Client: The target is a thioredoxin-like protein from Bacillales: MKPIRYMLLGFLAIIIFSGCSKSSKEFIEELKPQHSNYKLHLFYTDGSTPYNEMNEVQVFINSSPVFKDNITEMNGHDYSERLNKKLKKLGITTYPMYVLMNKDGVVYKSPYLSEMKSLIKQELKLN

The starting nanobody, numbered sequentially along its chain, is: QVQLQESGGGLVQPGGSLRLSCAASGTTLSEHITGWYRQAPGKERELVASIFPQNFLFYAESVEGRFTISRDNVKNTLYLQMNSLKPEDTAMYYCRDDTEDSWGQGTQVTVSS

Predicted starting complex, target first:
């Protein structure tokens, strides 16, 4: 199994914007960063605070000034049926789900933190 | 010795606003996971909002969009701004330093007409 093939296939699939209904566009606007180049979201299913996942994200963001300077807005989201219905319209049916946003919309989404870390490194090194 | 003192609770009408404060001593809130919890009569204590050292935020679904957690690092004080209050928000509200496992004594919020 070749690591580069995984990365290429994963990156291409994640970069493509999800379907764009009117309600999906309104939800995407709610998720965009207000004061940061990027905003990272963690959507969780268990009804408890995802402290381990949030800590692991913080450790990663703190590992480089480039990450800290570009990703200064980060939110974890508690599960609800109302939120789940909105996420399904974006093609998000797997939890946990990490979603990286910029001012234009969804940049990447992945249920795997390790994959999201790699995607962030790729996104910010190219800038 | 960690000490957490809440204030700002009270009686308010539905749709109103309150701002809770939690002044800390013996700990540095900006270096810790901290948050607000609440307990309504007959219910389990539940997380309301949490803030991590890098301002990674978490809100319970029931309060997202209405409540805002923040921290003043100079004053070593945690805040909860509560807007559009509902009767369901009636509870004792507690400040917690999750990292130190330390609790305040609580402040009562009562939302009724």
């Amino acid at each position: 199994m070749k690591p580069i093939r995984y990365m290429l296939l994963g990156f291409l699939a994640i970069i493509i914007f999800s379907g764009c209904s009117k309600s999906s566009k309104e939800f995407i606007e709610e998720l965009k960063p207000q004061h940061s180049n990027y905003k990272l979201h963690l959507f969780y299913t268990d009804g408890s605070t995802p402290y381990n996942e949030m800590n692991e994200v913080q450790v990663f963001i703190n590992s480089s000034p480039v990450f800290k300077d570009n990703i200064t807005e980060m939110n974890g989201h508690d599960y609800s049926e109302r939120l789940n219905k909105k996420l399904k319209k974006l093609g998000i049916t797997t939890y946990p789900m990490y979603v990286l946003m910029n001012k234009d919309g969804v940049v990447y989404k992945s249920p795997y933190l390790s994959e999201m870390k790699s995607l962030i490194k790729q996104e910010l090194k190219l800038n | 010795q960690v000490q957490l003192q809440e204030s700002g609770g009270g009686l308010v009408q539905p749709g109103g606003s309150l701002r809770l404060s939690c002044a800390a001593s013996g700990t540095t809130l900006s270096e810790h996971i901290t948050g607000w919890y609440r307990q309504a009569p007959g219910k389990e204590r539940e997380l309301v909002a949490s803030i991590f050292p890098q301002n990674f935020l978490f809100y319970a679904e029931s309060v997202e969009g209405r409540f805002t957690i923040s921290r003043d690092n100079v004053k070593n004080t945690l805040y909860l701004q509560m807007n559009s209050l509902k009767p369901e928000d009636t509870a004792m509200y507690y400040c917690r330093d999750d990292t130190e496992d330390s609790w305040g004594q609580g402040t009562q919020v009562t939302v009724s007409s």

Consultant: All structures and outcomes here come from a prediction model, and real binding may differ.

Client: What does F56→T do in the binder's CDR2?

Consultant: It is a large predicted loss. F56 rests against target M54, V57, M74 and N75, and with threonine the model cannot place the binder reliably. A small polar side chain probably leaves this mostly hydrophobic patch uncovered.

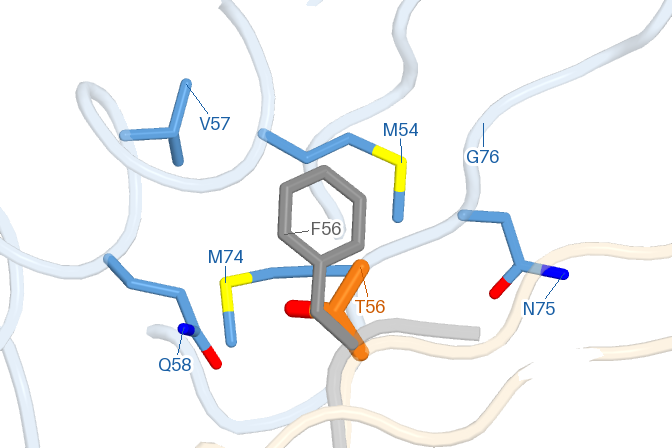
F56→T overlaid on the earlier pose near target M54, V57 and M74, with the old side chain gray, the new orange and target residues blue. The close-ups each come from a single predicted structure, whose polar contacts are dashed; the text counts only contacts that most of the models share.

Client: How about F56→L with F58→Y, also in CDR2?

Consultant: The pair scores far below the start, and its placement is uncertain. Binder F58 lies across target T49, P50, M54 and G76 through D78. Losing the ring at 56 or adding a hydroxyl at 58 could be responsible.

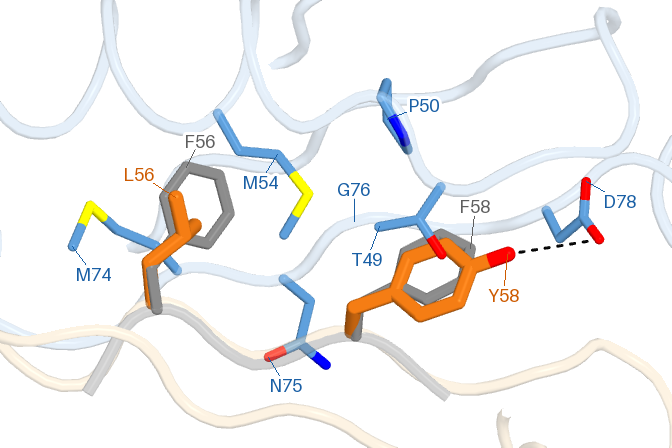
F56→L and F58→Y beside target T49, P50, M54 and M74.

Client: And I33→L in CDR1 with Y59→D in CDR2?

Consultant: That is computed to be unfavorable, with no dependable pose. Binder I33 contacts target Y51, while binder Y59 only grazes target G76 and D78. A new negative charge might repel D78, but neither substitution is isolated.

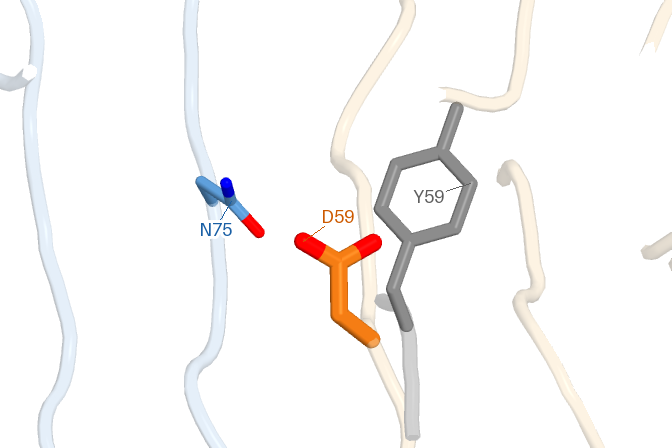
Y59→D near target N75.

Client: What about F52→L in CDR2?

Consultant: It is a predicted gain and becomes the current lead. Leucine keeps the ring's contacts with target Y51, M54 and Q58 but lets go of target N55. Target Y51 gains contact with binder S50 and loses its hydrogen bond to binder D98. A smaller side chain may sit more easily against this helix.

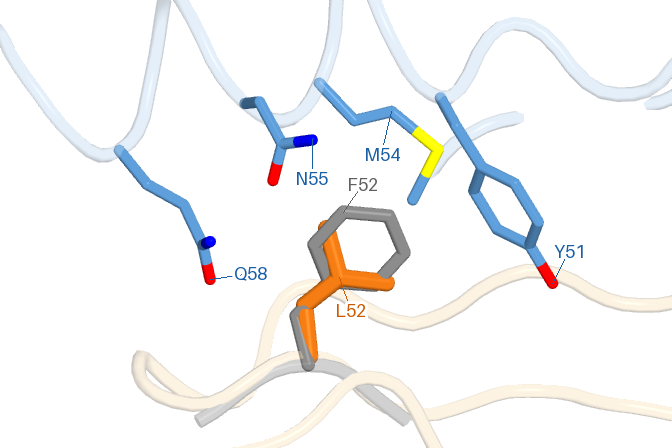
F52→L against target Y51, M54, N55 and Q58.

Client: Suppose that lead takes F56→D, plus D98→Y in CDR3?

Consultant: The design scores far below it, and no clear binding mode emerges. Binder D98 hardly reaches target Y51, whereas F56 covers nonpolar surface. Burying a charge there is the likelier problem, although the tyrosine may contribute.

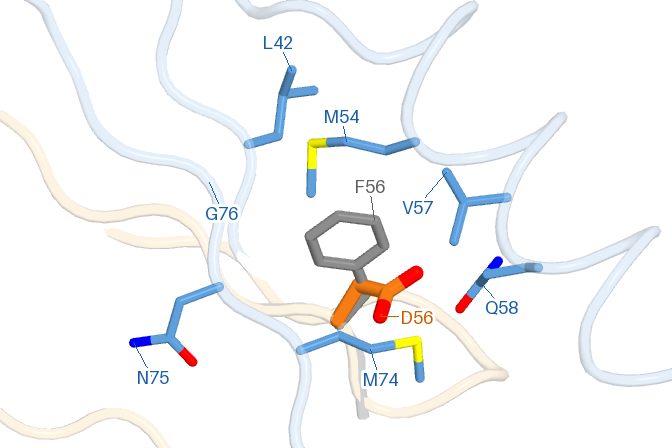
F56→D overlaid on the earlier pose near target L42, M54, V57 and M74.

Client: What happens with L52→F and Q54→N in CDR2?

Consultant: A large loss is predicted, and the docking becomes uncertain. Binder Q54 hydrogen-bonds to target N62 and has a backbone-mediated bond with target Q58. The shorter asparagine may not reach as well, and restoring phenylalanine undoes the earlier gain.

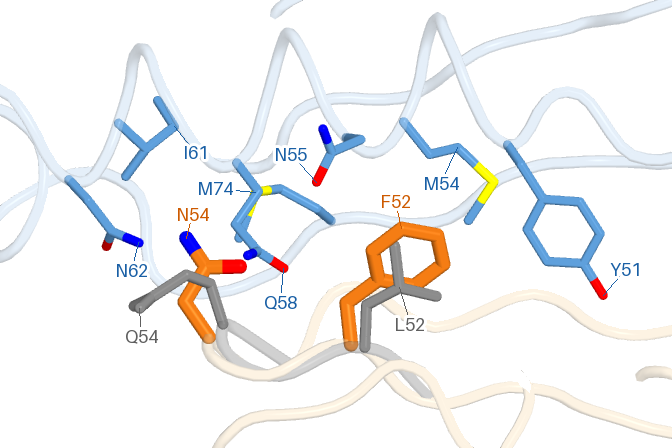
L52→F and Q54→N near target Y51, M54, Q58 and N62.

Client: How does I33→L fare with F56→Y?

Consultant: Together they are computed to be strongly unfavorable, leaving no trustworthy pose. Tyrosine keeps the ring, but its hydroxyl may suit the patch around target V57 and M74 poorly. Binder I33→L, beside target Y51, also appears in an earlier loss, so the cause is unresolved.

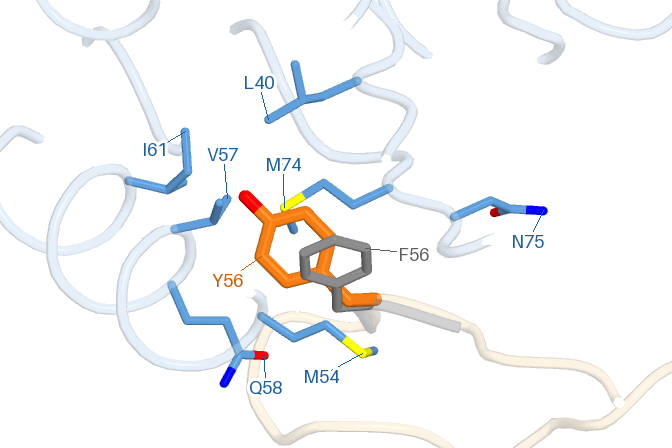
F56→Y overlaid on the earlier pose near target M54, V57, I61 and M74.

Client: And N55→I in the binder's CDR2?

Consultant: It scores far below the current lead, without a settled placement. This asparagine only brushes target Q58 and M74, so contacts do not explain the loss. It may support a loop turn that branched isoleucine adopts poorly.

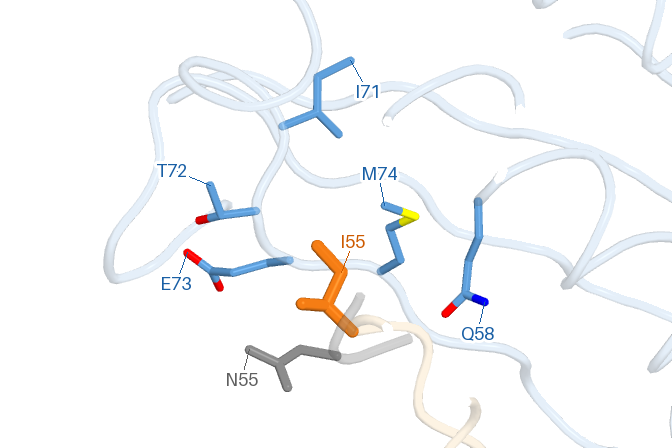
Binder N55→I near target Q58, E73 and M74.

Client: What do F58→I and Y59→W do together?

Consultant: They bring a large predicted loss, and the model cannot position the binder with confidence. Isoleucine replaces a ring with broad target contacts, while tryptophan adds bulk at the fringe near target N75, G76 and D78. Either could disturb the fit.

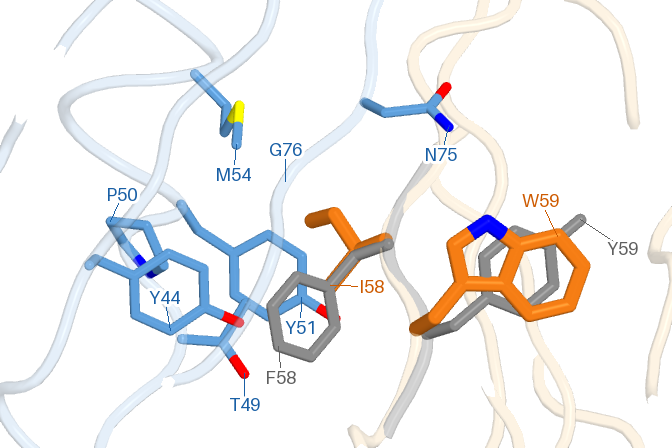
F58→I and Y59→W near target P50, M54, N75 and G76.

Client: What about F58→V with D98→E?

Consultant: This design scores above the current lead and replaces it. Valine keeps only target T49 and M54 from the ring's contacts, while the longer glutamate now rests against target Y51. Binder L47 loses contact with target T49, and binder S50 stops packing against Y51. The extra reach at 98 may help, but the gain belongs to the pair.

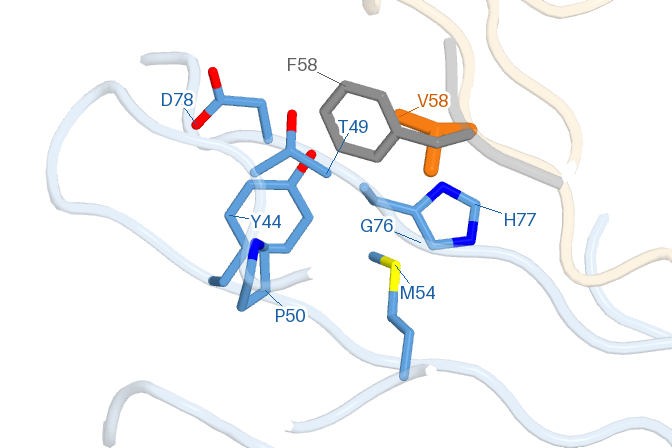
F58→V near target Y44, T49, P50 and M54.

Client: And L52→S with Q54→L on that background?

Consultant: The combination is computed to be favorable and is carried forward as the current lead. Serine gives up target Y51 and M54 but hydrogen-bonds to target Q58. Leucine keeps the backbone bond with Q58 and trades target N62 for hydrophobic I61. Binder I33 now reaches target M54 and N55, and binder Y37 bonds to target T49, though a few other contacts go. The pair plausibly matches the helix's mix of polar and nonpolar groups.

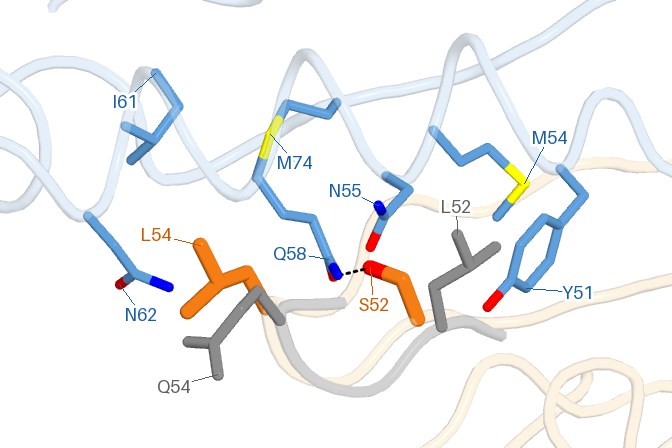
L52→S and Q54→L near target Q58, I61 and N62.

Client: How do F56→L and L57→I compare?

Consultant: They score far below the current lead, with an unreliable pose. Leucine may underfill the site where F56 now also touches target L42. Binder L57 forms backbone-to-backbone hydrogen bonds with target M74 and G76, a strand-like pairing that a differently branched side chain could shift.

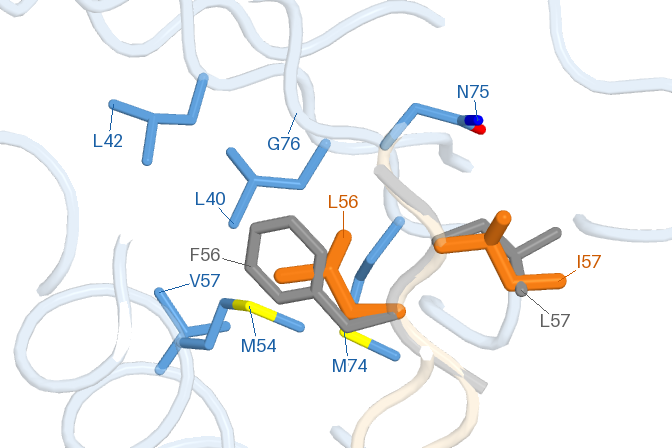
F56→L and L57→I overlaid on the earlier pose near target L42, M74 and G76.

Client: What follows from L54→N with E98→D?

Consultant: The predicted loss is large, and no convincing arrangement remains. Binder L54 covers target I61, and binder E98 contacts target Y51 and hydrogen-bonds to target T49. Asparagine is more polar and aspartate shorter, so both anchors may weaken.

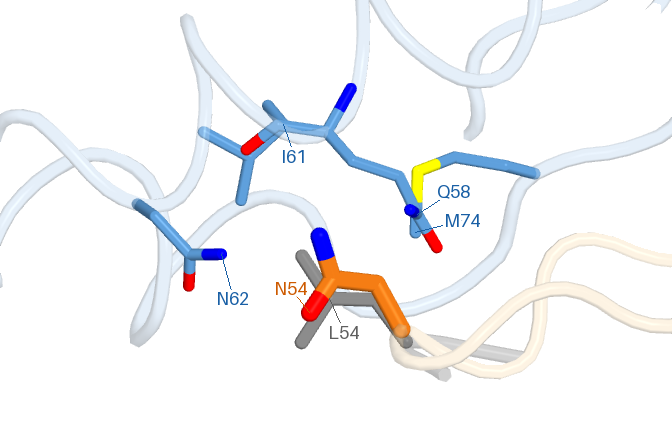
L54→N overlaid on the earlier pose near target Q58, I61 and N62.

Client: And V58→L alone?

Consultant: It is computed to be unfavorable. Leucine keeps target P50, M54 and G76 but loses valine's contact with target Y44. New hydrogen bonds form to target H77 and Y51, yet binder Y37, I33 and L47 lose contacts with target T49, N55 and S48, respectively. Leucine's shape may nudge the binder out of its seat.

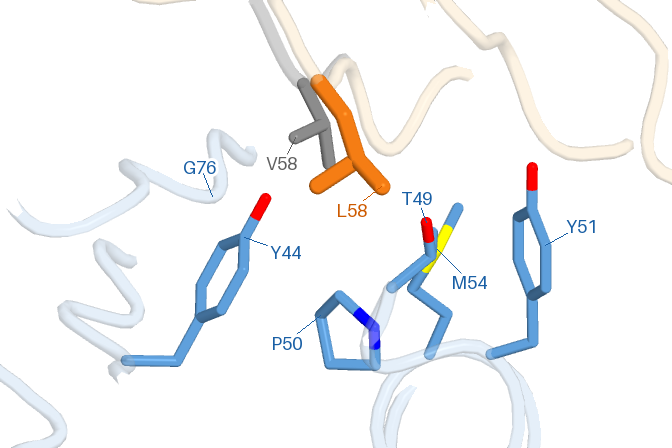
V58→L near target Y44, P50, M54 and G76.

Client: What about S50→N in CDR2 with L54→N?

Consultant: That scores below the current lead. Binder N50 adds a hydrogen bond to target T49 and touches target M54. However, binder N54 trades target I61 for M74 and loses the backbone bond with target Q58, from which binder S52 also detaches. The looser hold on the helix probably outweighs the additions.

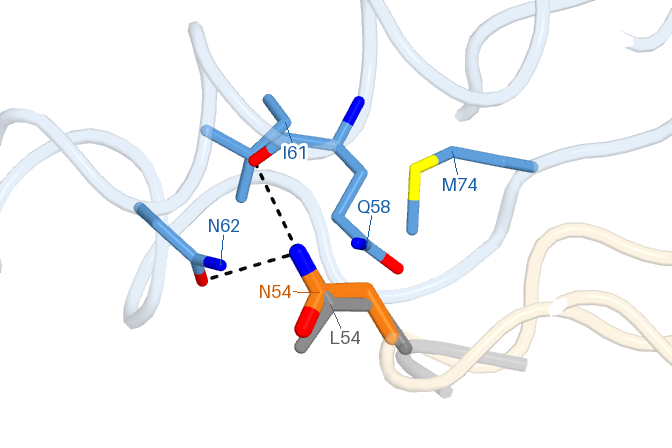
L54→N near target Q58, I61 and M74.

Client: And S52→D with T99→Y in CDR3?

Consultant: The result is a large predicted loss, with the binder's position in doubt. Aspartate puts a charge where serine bonds to target Q58, and tyrosine adds bulk where threonine skims target Y51. Their effects cannot be separated.

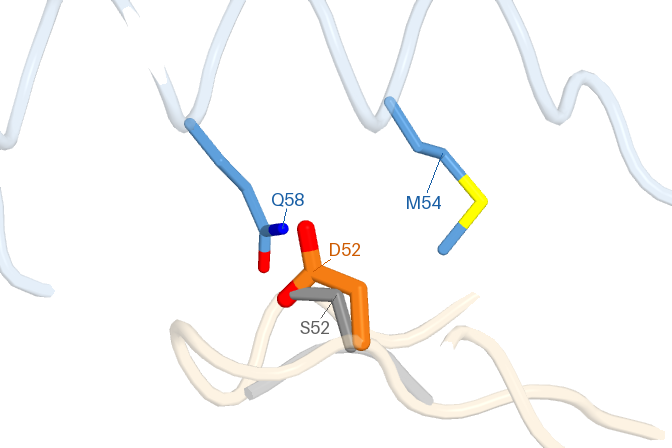
S52→D overlaid on the earlier pose near target M54 and Q58.

Client: Which design is best overall?

Consultant: The one carrying F52→S, Q54→L, F58→V and D98→E scores far above the start and has a confidently modelled interface. Its sequence is: QVQLQESGGGLVQPGGSLRLSCAASGTTLSEHITGWYRQAPGKERELVASISPLNFLVYAESVEGRFTISRDNVKNTLYLQMNSLKPEDTAMYYCRDETEDSWGQGTQVTVSS

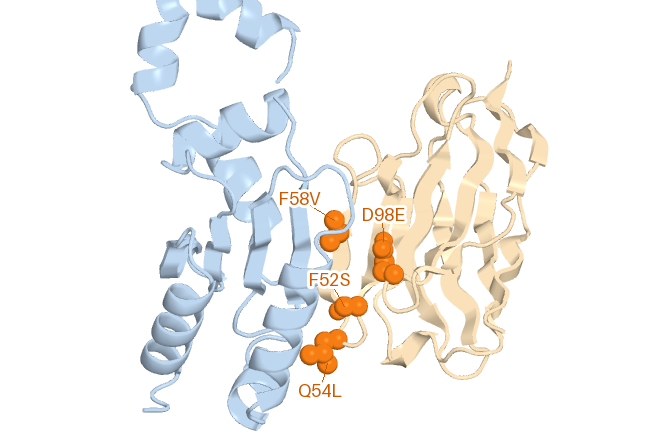
The final complex, with the target pale blue, the binder pale orange and side chains that differ from the start as orange spheres.

Client: What does this target want from a binder?

Consultant: The predictions favor an interface centered on CDR2. Binder F56 covers target L42, M54, V57 and M74, while the backbone of binder L57 pairs with the target strand. Binder 58 favors compact valine over leucine. Small, neutral S52 and hydrophobic L54, introduced together, engage target Q58 and I61.

Around that core, binder I33, Y37 and E98 hold the region of target T49 and Y51, and binder E61 forms a salt bridge with target R82.

The predictions argue against replacing binder F56 or putting isoleucine at binder 55. Designs with asparagine at 54, leucine at 33, aspartate at 52 or a substitution at 59 also score lower, though each includes a second change.